A tyrosine on a loop, with a phenylalanine and an aspartate a few residues further along, is the landmark of this site on the CHY-type domain-containing protein from the Terrabacteria group. The binder is a nanobody. All structures and outcomes here are computed, and nothing is measured.

Target sequence: MPKVYGATVDQETRCTHYNTPFDVIAIKFKCCHKYYPCFKCHNESEKHRPKRWHSDEFDERAILCGVCGYEMPIETYMMTESCPECEAHFNNRCKFHYHHYFEI

Starting nanobody: QWQLVESGGGLVQAGGSLRLSCTASGFTFSIYAMGWYRQTAGNEREWVAFINDGRNIAYADSVKGRFTISRDNAKNTVYLQMNSLKPEDTAVYYCAAVVEEDDDEYQYWGQGTPVTVSS

Computed backbone of the complex, before any changes:
């Protein structure tokens, strides 16, 4: 399982900002190629401006399931509500935060 | 003023059942998820079951197959049906409500309802 940076609170990539049972994903940021649980973790830890993935880059395996360690393409993540490998449910409100990570 | 009111706790013999209820009122934003935590003396609260504003459910491994969470959005009420109870389920059970306000997530807690399972 790749290293997850930021204010993590458990082994399933929950952080101080988002820590319900459904908050189990981490995102690889285009600007630094590091996994963070959320945009707040990234922006608190890094001094550079965040860069968003462009739509022609959505085949990048930049989404981590914190439950099983499966890394999935951005496009796969956007089309699912659960991990394709372990069936863990994701936080269904994450889509309202996509604009922090992805150009859509 | 927001309020979370739990009910349904009590004393029950091992192998028995209880149904907990929690009703939320007075919240200014929609409640995204509701669920249950429990706490024994001298220990941290542990989550038990959560249900979001869709139909997705998560259970702690220790209660899978025995506990069932359900939600009535019209009443802002969450239920926990606890079957096949064991003495190790003895705890104070707390209702949790999760609200997202803009980009911030907040958890709110009830006062707790005690559950005792005798052997």
């Amino acid at each position: 399982m790749p290293k997850v940076y930021g204010a993590t609170v458990d082994q399933e990539t929950r952080c101080t900002h988002y820590n319900t049972p459904f908050d189990v994903i981490a995102i690889k940021f285009k600007c630094c190629h590091k996994y963070y649980p959320c945009f707040k973790c990234h922006n608190e830890s890094e001094k550079h401006r965040p860069k968003r993935w462009h739509s022609d880059e959505f085949d990048e395996r930049a989404i981590l399931c914190g439950v099983c360690g499966y890394e999935m393409p951005i496009e796969t993540y956007m089309m699912t509500e659960s991990c394709p490998e372990c069936e863990a449910h994701f936080n269904n409100r994450c889509k309202f935060h996509y604009h922090h990570y992805f150009e859509i | 003023q927001w309020q979370l009111v739990e009910s349904g706790g009590g004393l029950v013999q091992a192998g028995g059942s209880l149904r907990l209820s929690c009703t939320a009122s007075g919240f200014t934003f929609s409640i995204y998820a509701m669920g249950w935590y429990r706490q024994t003396a001298g220990n941290e609260r542990e989550w038990v079951a959560f249900i979001n504003d869709g139909r997705n459910i998560a259970y702690a491994d220790s209660v899978k197959g025995r506990f069932t969470i359900s939600r009535d959005n019209a009443k802002n009420t969450v239920y926990l049906q606890m079957n096949s109870l064991k003495p190790e389920d003895t705890a104070v059970y707390y209702c949790a409500a999760v609200v997202e306000e803009d980009d911030d997530e907040y958890q709110y807690w009830g006062q707790g309802t005690p559950v005792t399972v005798s052997s």

Numbering runs sequentially along each chain and follows no antibody scheme. Each candidate is made from the current lead and compared with it. At first the lead is the starting nanobody, which has no reliably predicted position on the target.

Q: What does Phe50→Ser do in the binder's CDR2?

A: It ranks worse than the starting design. A large aromatic ring gives way to a small hydroxyl group, removing much of the side chain's nonpolar surface. Neither design is placed with confidence, so no particular lost contact can be blamed.

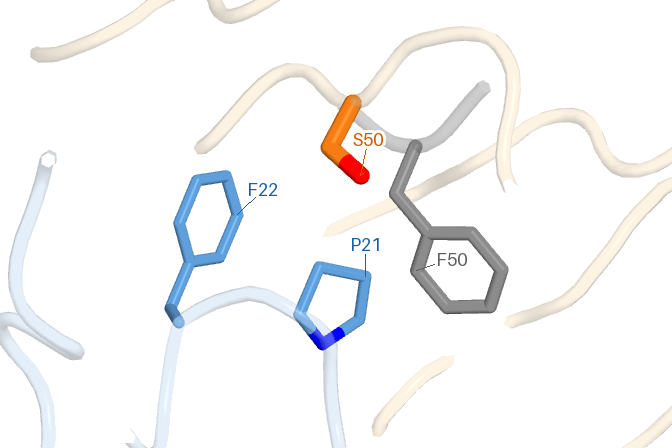
Phe50→Ser is shown with target Pro21 and Phe22, with the old side chain gray, the new one orange and target residues blue. Here and below, any dashes link polar atoms that lie close in one sampled model; the text goes by what most predictions agree on, which may be fewer bonds.

Q: How does Phe50→Ile fare at the same position?

A: This also ranks worse. Isoleucine is still hydrophobic, but branched where phenylalanine is flat. The two results suggest that the ring's size or shape matters, though the docking remains too uncertain to say how.

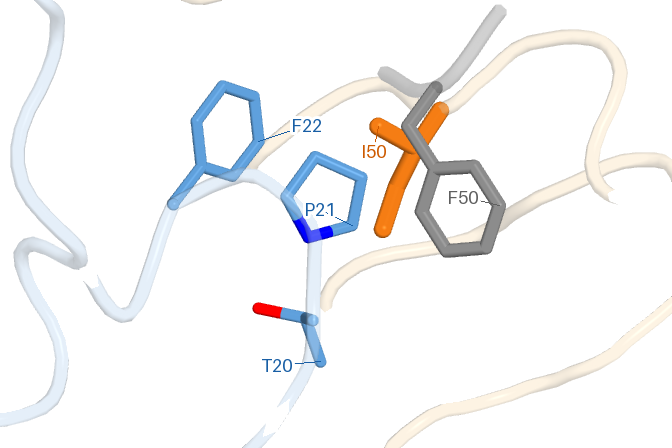
Phe50→Ile appears with target Thr20, Pro21 and Phe22.

Q: What comes of combining Asn52→Asp and Asp53→Ser in CDR2 with Glu100→Asp in CDR3?

A: The combination ranks worse than the current lead. It moves a negative charge one place along CDR2 and shortens an acidic side chain in CDR3. No dependable pose emerges, and the three effects cannot be separated.

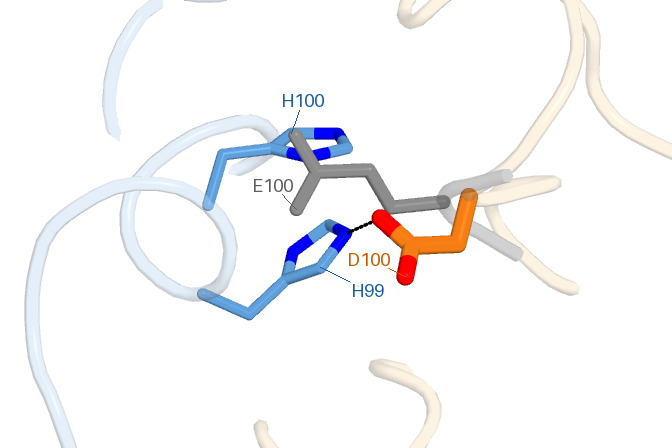
Glu100→Asp is shown with target His99 and His100, with the old binder laid onto the new pose.

Q: How does Glu105→His in CDR3 compare?

A: It ranks worse. A negative carboxylate becomes a mostly neutral imidazole ring, yet the binder's placement stays unresolved. Simply removing this charge does not appear to be enough.

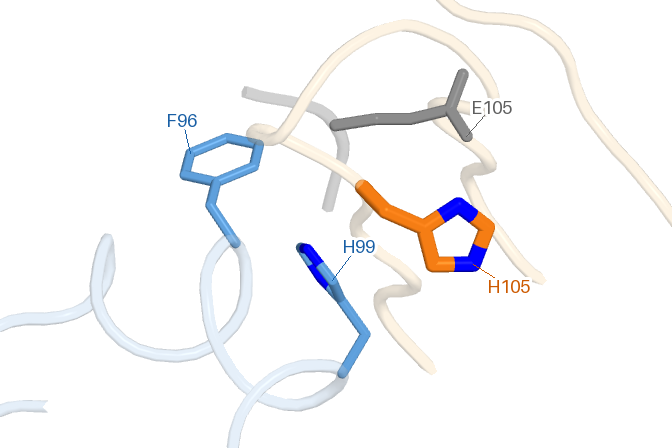
Glu105→His is drawn with target Phe96 and His99, with the old binder laid onto the new pose.

Q: What is the effect of Asp53→Gly in CDR2?

A: The result is a worse ranking. Glycine removes the acidic side chain and frees the backbone. Either change could be costly, but there are no trustworthy contacts to decide between them.

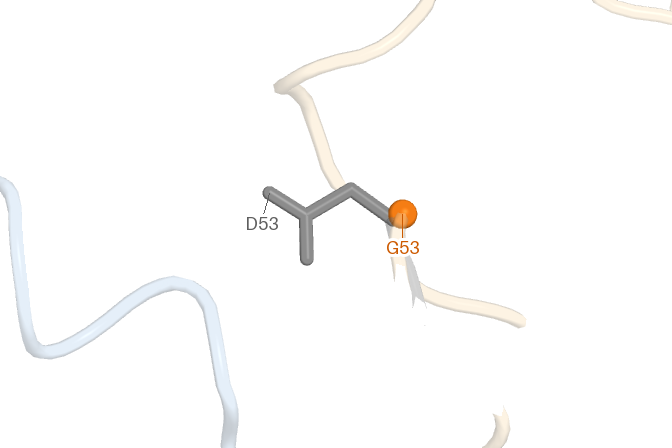
Asp53→Gly is shown with the old binder laid onto the new pose and no target residue near enough to draw.

Q: What about Asn56→Phe, further along CDR2?

A: This candidate ranks worse. Replacing a small amide with an aromatic ring offers more surface to bury, but the prediction still finds no definite way for the proteins to meet.

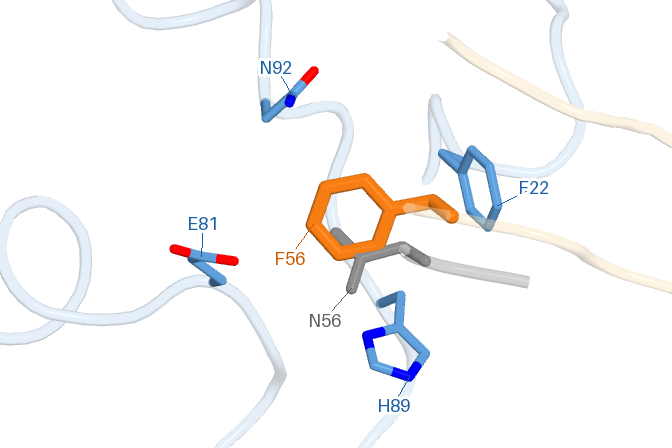
Asn56→Phe appears with target Phe22, Glu81, His89 and Asn92.

Q: How does Asp53→Ser do on its own?

A: It too ranks worse, with the pose still in doubt. Serine keeps a polar group and loosens the backbone less than glycine does. Since both lose ground, the aspartate's carboxylate may be what counts at this CDR2 position.

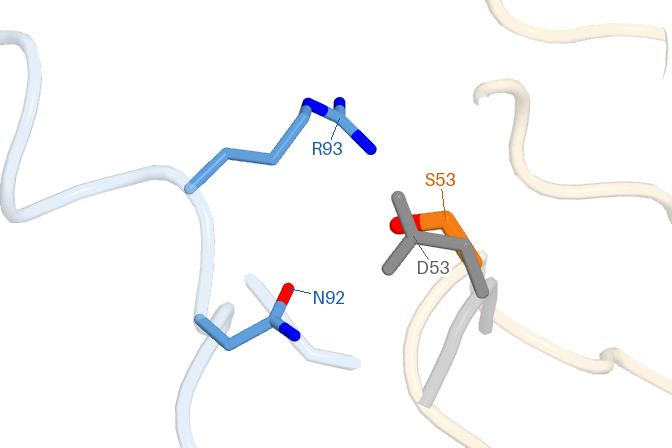
Asp53→Ser is shown with target Asn92 and Arg93.

Q: What follows from Asp102→Asn in CDR3?

A: The design ranks worse, and the starting nanobody remains the current lead. The amide keeps roughly the same shape while dropping the charge. Neither model gives contacts firm enough to explain the loss.

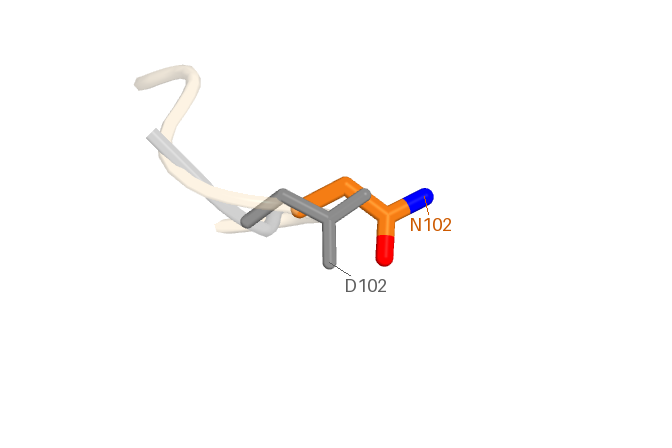
Asp102→Asn is shown with no target residue close enough to draw.

Q: How does Phe50→Leu in CDR2 fare together with Glu100→His and Gln107→Ile in CDR3?

A: The trio ranks worse than the current lead. It gives up an aromatic ring in CDR2, and a negative charge and a polar amide in CDR3. The loss agrees with the other replacements of binder Phe50, but any of the three mutations could be responsible, and the uncertain placement offers no further clue.

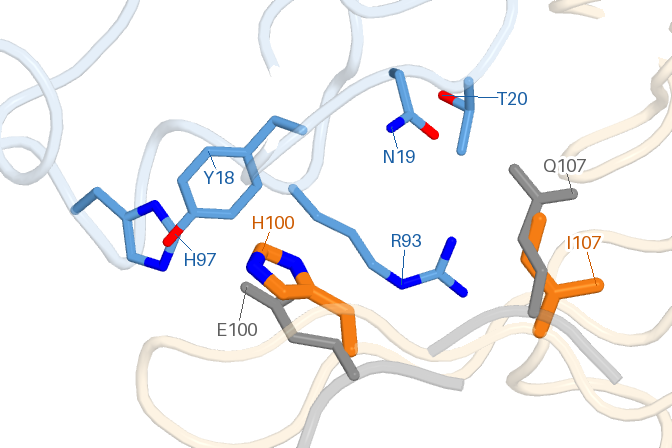
Glu100→His and Gln107→Ile appear with target Tyr18, Asn19, Thr20, Arg93 and His97.

Q: What happens with Ala33→Gln in CDR1, Ile57→Leu in CDR2 and Glu105→Gln in CDR3?

A: This candidate ranks far better and becomes the current lead, carrying all three mutations forward. The binder now has a well-defined predicted pose. Its Gln105 rests against target Tyr18 and hydrogen-bonds to target Asp23 and the backbone of target Asn19. Binder Gln33 only grazes target Phe22, Asn91, Asn92 and Arg93, while binder Leu57 brushes target Phe22 and His89.

Glutamine can donate a hydrogen bond to an aspartate that glutamate would repel, and the histidine tried earlier may lack the geometry to do the same. That makes Gln105 a plausible contributor, but its effect is not isolated, so the gain belongs to the three together.

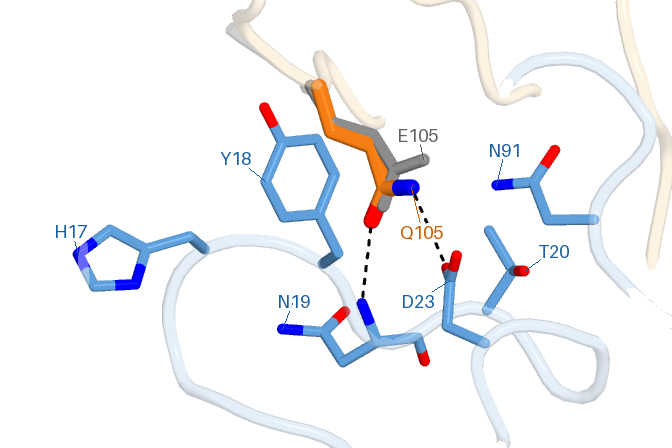
Glu105→Gln is shown with target His17, Tyr18, Asn19, Thr20, Asp23 and Asn91.

Q: What does Glu100→Asp alone do in CDR3 of this lead?

A: It ranks far worse. In the current lead, binder Glu100 lies against target Tyr18 and Arg93 and hydrogen-bonds to target Asn91 and His97, despite sitting near the negative charge of target Asp23. With aspartate there, the binder no longer has a reliable pose. The charge is unchanged and the side chain is just one methylene group shorter, so reach is the likely issue: the carboxylate may fall short of its partners.

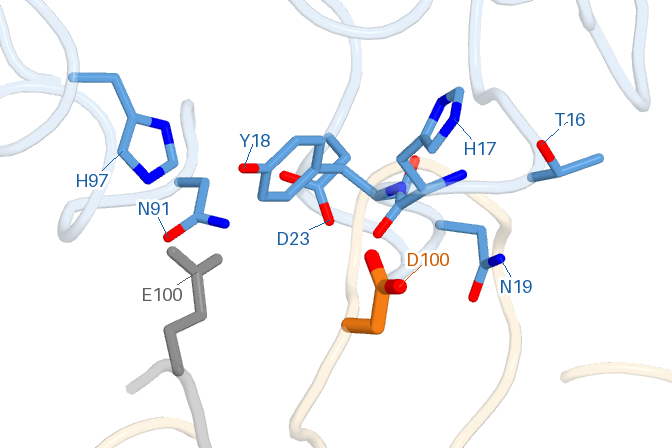
Glu100→Asp is drawn with target residues including Tyr18, Asp23, Asn91 and His97, with the variant laid onto the earlier design's pose.

Q: Where does a candidate land with Asp53→Asn in CDR2 and Glu100→Asp and Gln105→Tyr in CDR3?

A: It ranks far worse than the current lead, and its placement becomes uncertain. In the lead, binder Asp53 forms a salt bridge with target Arg93 and a hydrogen bond with target Asn92. Neutral asparagine cannot keep that salt bridge, and a bulky tyrosine is unlikely to reproduce the hydrogen bonds of binder Gln105. However, Glu100→Asp causes a large drop by itself, so the cost of the other two mutations is unknown.

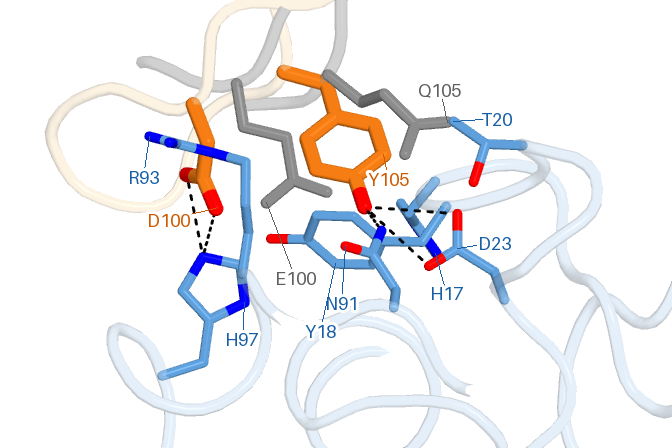
Gln105→Tyr and Glu100→Asp appear with target residues including Tyr18, Asp23, Asn91, Arg93 and His97.

Q: What is the outcome of Gln33→Glu in CDR1 with Glu100→Asp and Gln105→Glu in CDR3?

A: The ranking is far worse, and no clear docking survives. Two neutral amides become acids, one at the lightly contacting binder position 33 and the other where binder Gln105 hydrogen-bonds to target Asp23. That second change would put two negative charges face to face. Repulsion is a reasonable inference, although the shortened side chain at binder position 100 could account for the result alone.

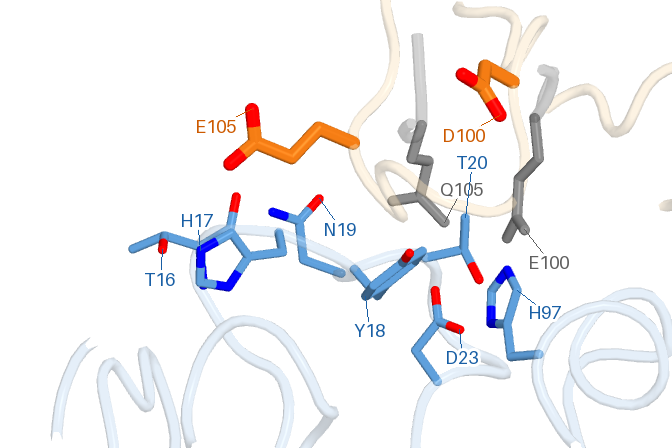
Glu100→Asp and Gln105→Glu are shown with target residues including Tyr18, Asn19, Asp23 and His97, with the variant laid onto the earlier design's pose.

Q: How does the design respond to Asp103→Ser in CDR3?

A: This single mutation ranks far worse. In the current lead, binder Asp103 makes backbone-mediated hydrogen bonds with target Tyr18 and Lys40, sits against target Phe39 and hydrogen-bonds to target His100. The serine variant cannot be placed with confidence. Serine has the same backbone but a shorter, uncharged side chain, which suggests that the carboxylate matters, either through its own contacts or by holding the loop in shape.

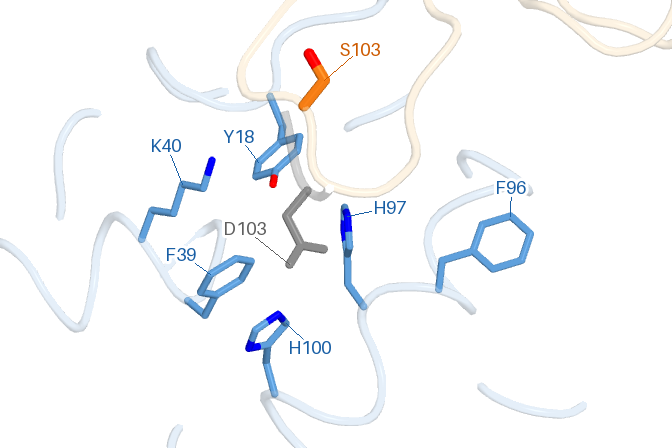
Asp103→Ser is drawn with target Tyr18, Phe39, Lys40, Phe96, His97 and His100.

Q: What if Asp103→Ser comes with Gln105→Trp and Gln107→Asn, all in CDR3?

A: Together they rank far worse, again without a dependable pose. Besides losing the aspartate, the binder trades the amide that bonds to target Asn19 and Asp23 for a large indole ring. Binder Gln107 has only a glancing contact with target Asn19 to lose. Since Asp103→Ser is already very costly, the result shows only that the other two mutations do not rescue it.

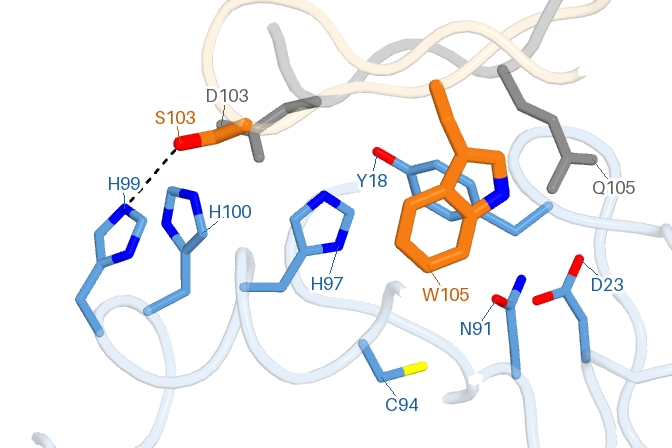
Gln105→Trp and Asp103→Ser appear with target residues including Tyr18, Asp23, Asn91, His97 and His100.

Q: How do Asn52→Asp and Arg55→Gly in CDR2 fare alongside Glu100→Asp in CDR3?

A: The candidate ranks worse, though it keeps a defined pose. Binder Asp52 lies against target Phe22 just as the asparagine does, and binder position 55 has no consistent contact as either arginine or glycine. Binder Asp100 still touches target Arg93 but loses the packing with target Tyr18 and the hydrogen bonds to target Asn91 and His97, which fits the idea that it is too short. Elsewhere, binder Asn56 gains a hydrogen bond to target His89. The drop is smaller than with Glu100→Asp alone, so the two CDR2 mutations may partly compensate.

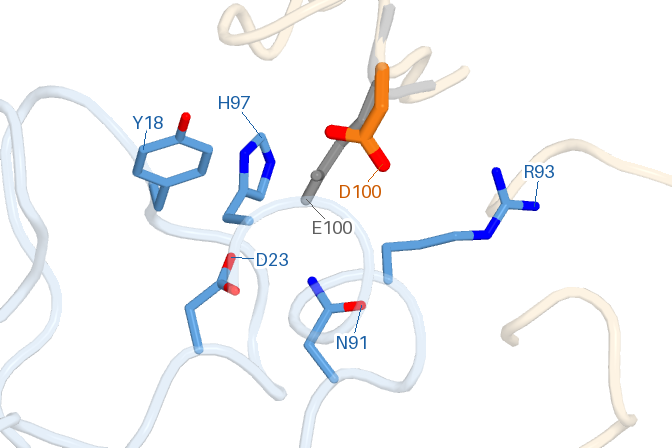
Glu100→Asp is shown with target Tyr18, Asp23, Asn91, Arg93 and His97.

Q: What comes of Gln107→Thr in CDR3?

A: It ranks better and is carried forward in the new current lead. Binder Gln107 only skims target Asn19, and the threonine makes no lasting contact with the target, so the contacts do not explain the gain. One possibility is that this short, branched side chain, which favors an extended backbone, steadies the base of CDR3.

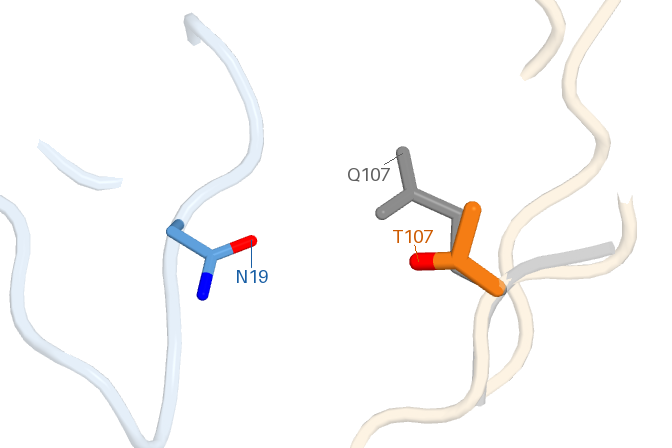
Gln107→Thr is drawn with target Asn19.

Q: With binder Thr107 in place, what does Glu100→Asp do?

A: Once more it ranks far worse. In the current lead, this CDR3 glutamate still nestles against target Tyr18 and Arg93 and bonds to target Asn91 and His97. Shortening it leaves the binder's position in doubt. Whatever the threonine contributes, it does not seem to relax the need for the longer acid.

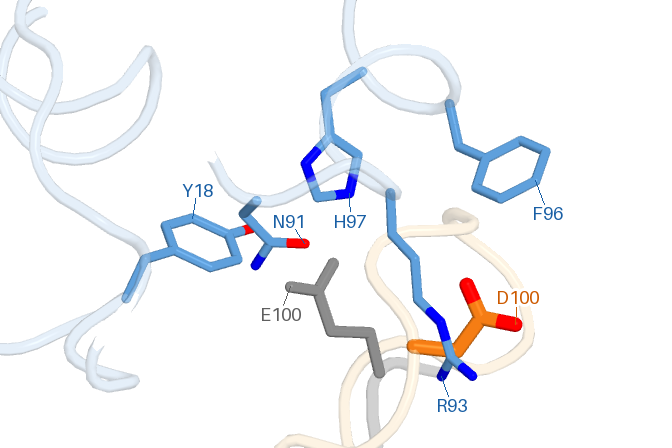
Glu100→Asp appears with target Tyr18, Asn91, Arg93, Phe96 and His97.

Q: How do Asn52→Asp and Asp53→Ser in CDR2, plus Glu100→Asp in CDR3, compare with this lead?

A: They rank far worse, although a pose is still predicted. Binder position 52 keeps its contact with target Phe22. Binder Ser53 has no steady partner, so both the salt bridge to target Arg93 and the hydrogen bond to target Asn92 disappear. Binder Asp100 rests on target Arg93 and forms a backbone-mediated hydrogen bond with it, but gives up target Tyr18, Asn91 and His97. Losing two groups of polar contacts probably explains the fall, though their shares cannot be separated.

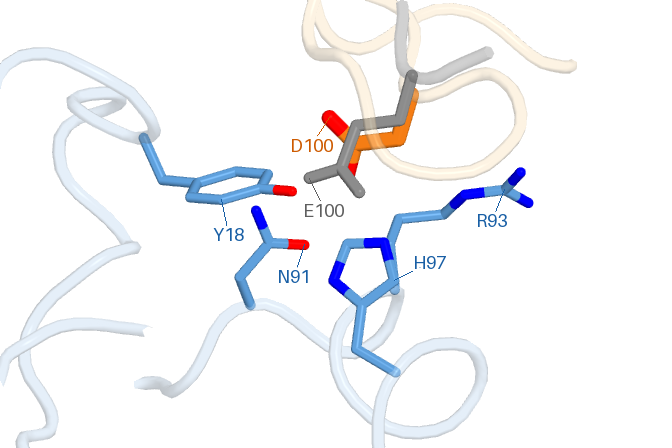
Glu100→Asp is drawn with target Tyr18, Asn91, Arg93 and His97.

The best design overall carries Ala33→Gln, Ile57→Leu, Glu105→Gln and Gln107→Thr. It ranks far better than the starting nanobody, and its interface is predicted with confidence.

Final nanobody: QWQLVESGGGLVQAGGSLRLSCTASGFTFSIYQMGWYRQTAGNEREWVAFINDGRNLAYADSVKGRFTISRDNAKNTVYLQMNSLKPEDTAVYYCAAVVEEDDDQYTYWGQGTPVTVSS

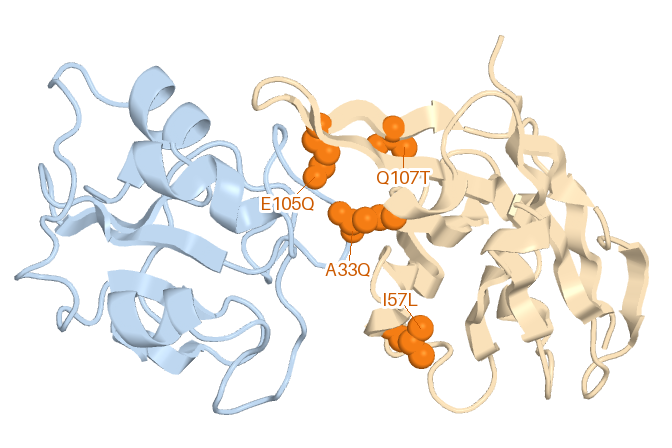
The whole final complex is shown with the target pale blue, the binder pale orange and the side chains that differ from the start as orange spheres.

Against this target, the predictions favor a polar CDR3 gathered around target Tyr18. Binder position 100 does best as glutamate, apparently because it is long enough to reach target Asn91 and His97. Binder position 103 prefers aspartate to serine beside target Phe39 and His100, and the neighboring binder Asp104, which is never varied, forms a salt bridge with target Lys40. At binder position 105, the favored designs have a neutral amide that bonds to target Asp23 and the backbone of target Asn19, although its benefit is seen only together with binder Gln33 and Leu57. Threonine is preferred to glutamine at binder position 107, despite having no steady contact.

In CDR2, the predictions favor an aromatic ring at binder position 50, lying across target Thr20, Pro21 and Phe22, and an aspartate at binder position 53 to pair with target Arg93. Binder Trp47 in the framework, Asn52 and Ala58 in CDR2, and Val98 in CDR3 add packing along the same three-residue stretch of the target, while binder Asn56 lies against target His89.

The changes the predictions most clearly disfavor are shortening binder Glu100 and replacing binder Asp103 with serine. Removing the acid at binder position 53 or 102, swapping the ring of binder Phe50 for a smaller side chain, and putting phenylalanine at binder position 56 also rank worse, though those single mutations are tested only where the pose is uncertain. An acid or a bulky ring at binder position 105 looks unpromising too, with most of that evidence coming from combined mutations.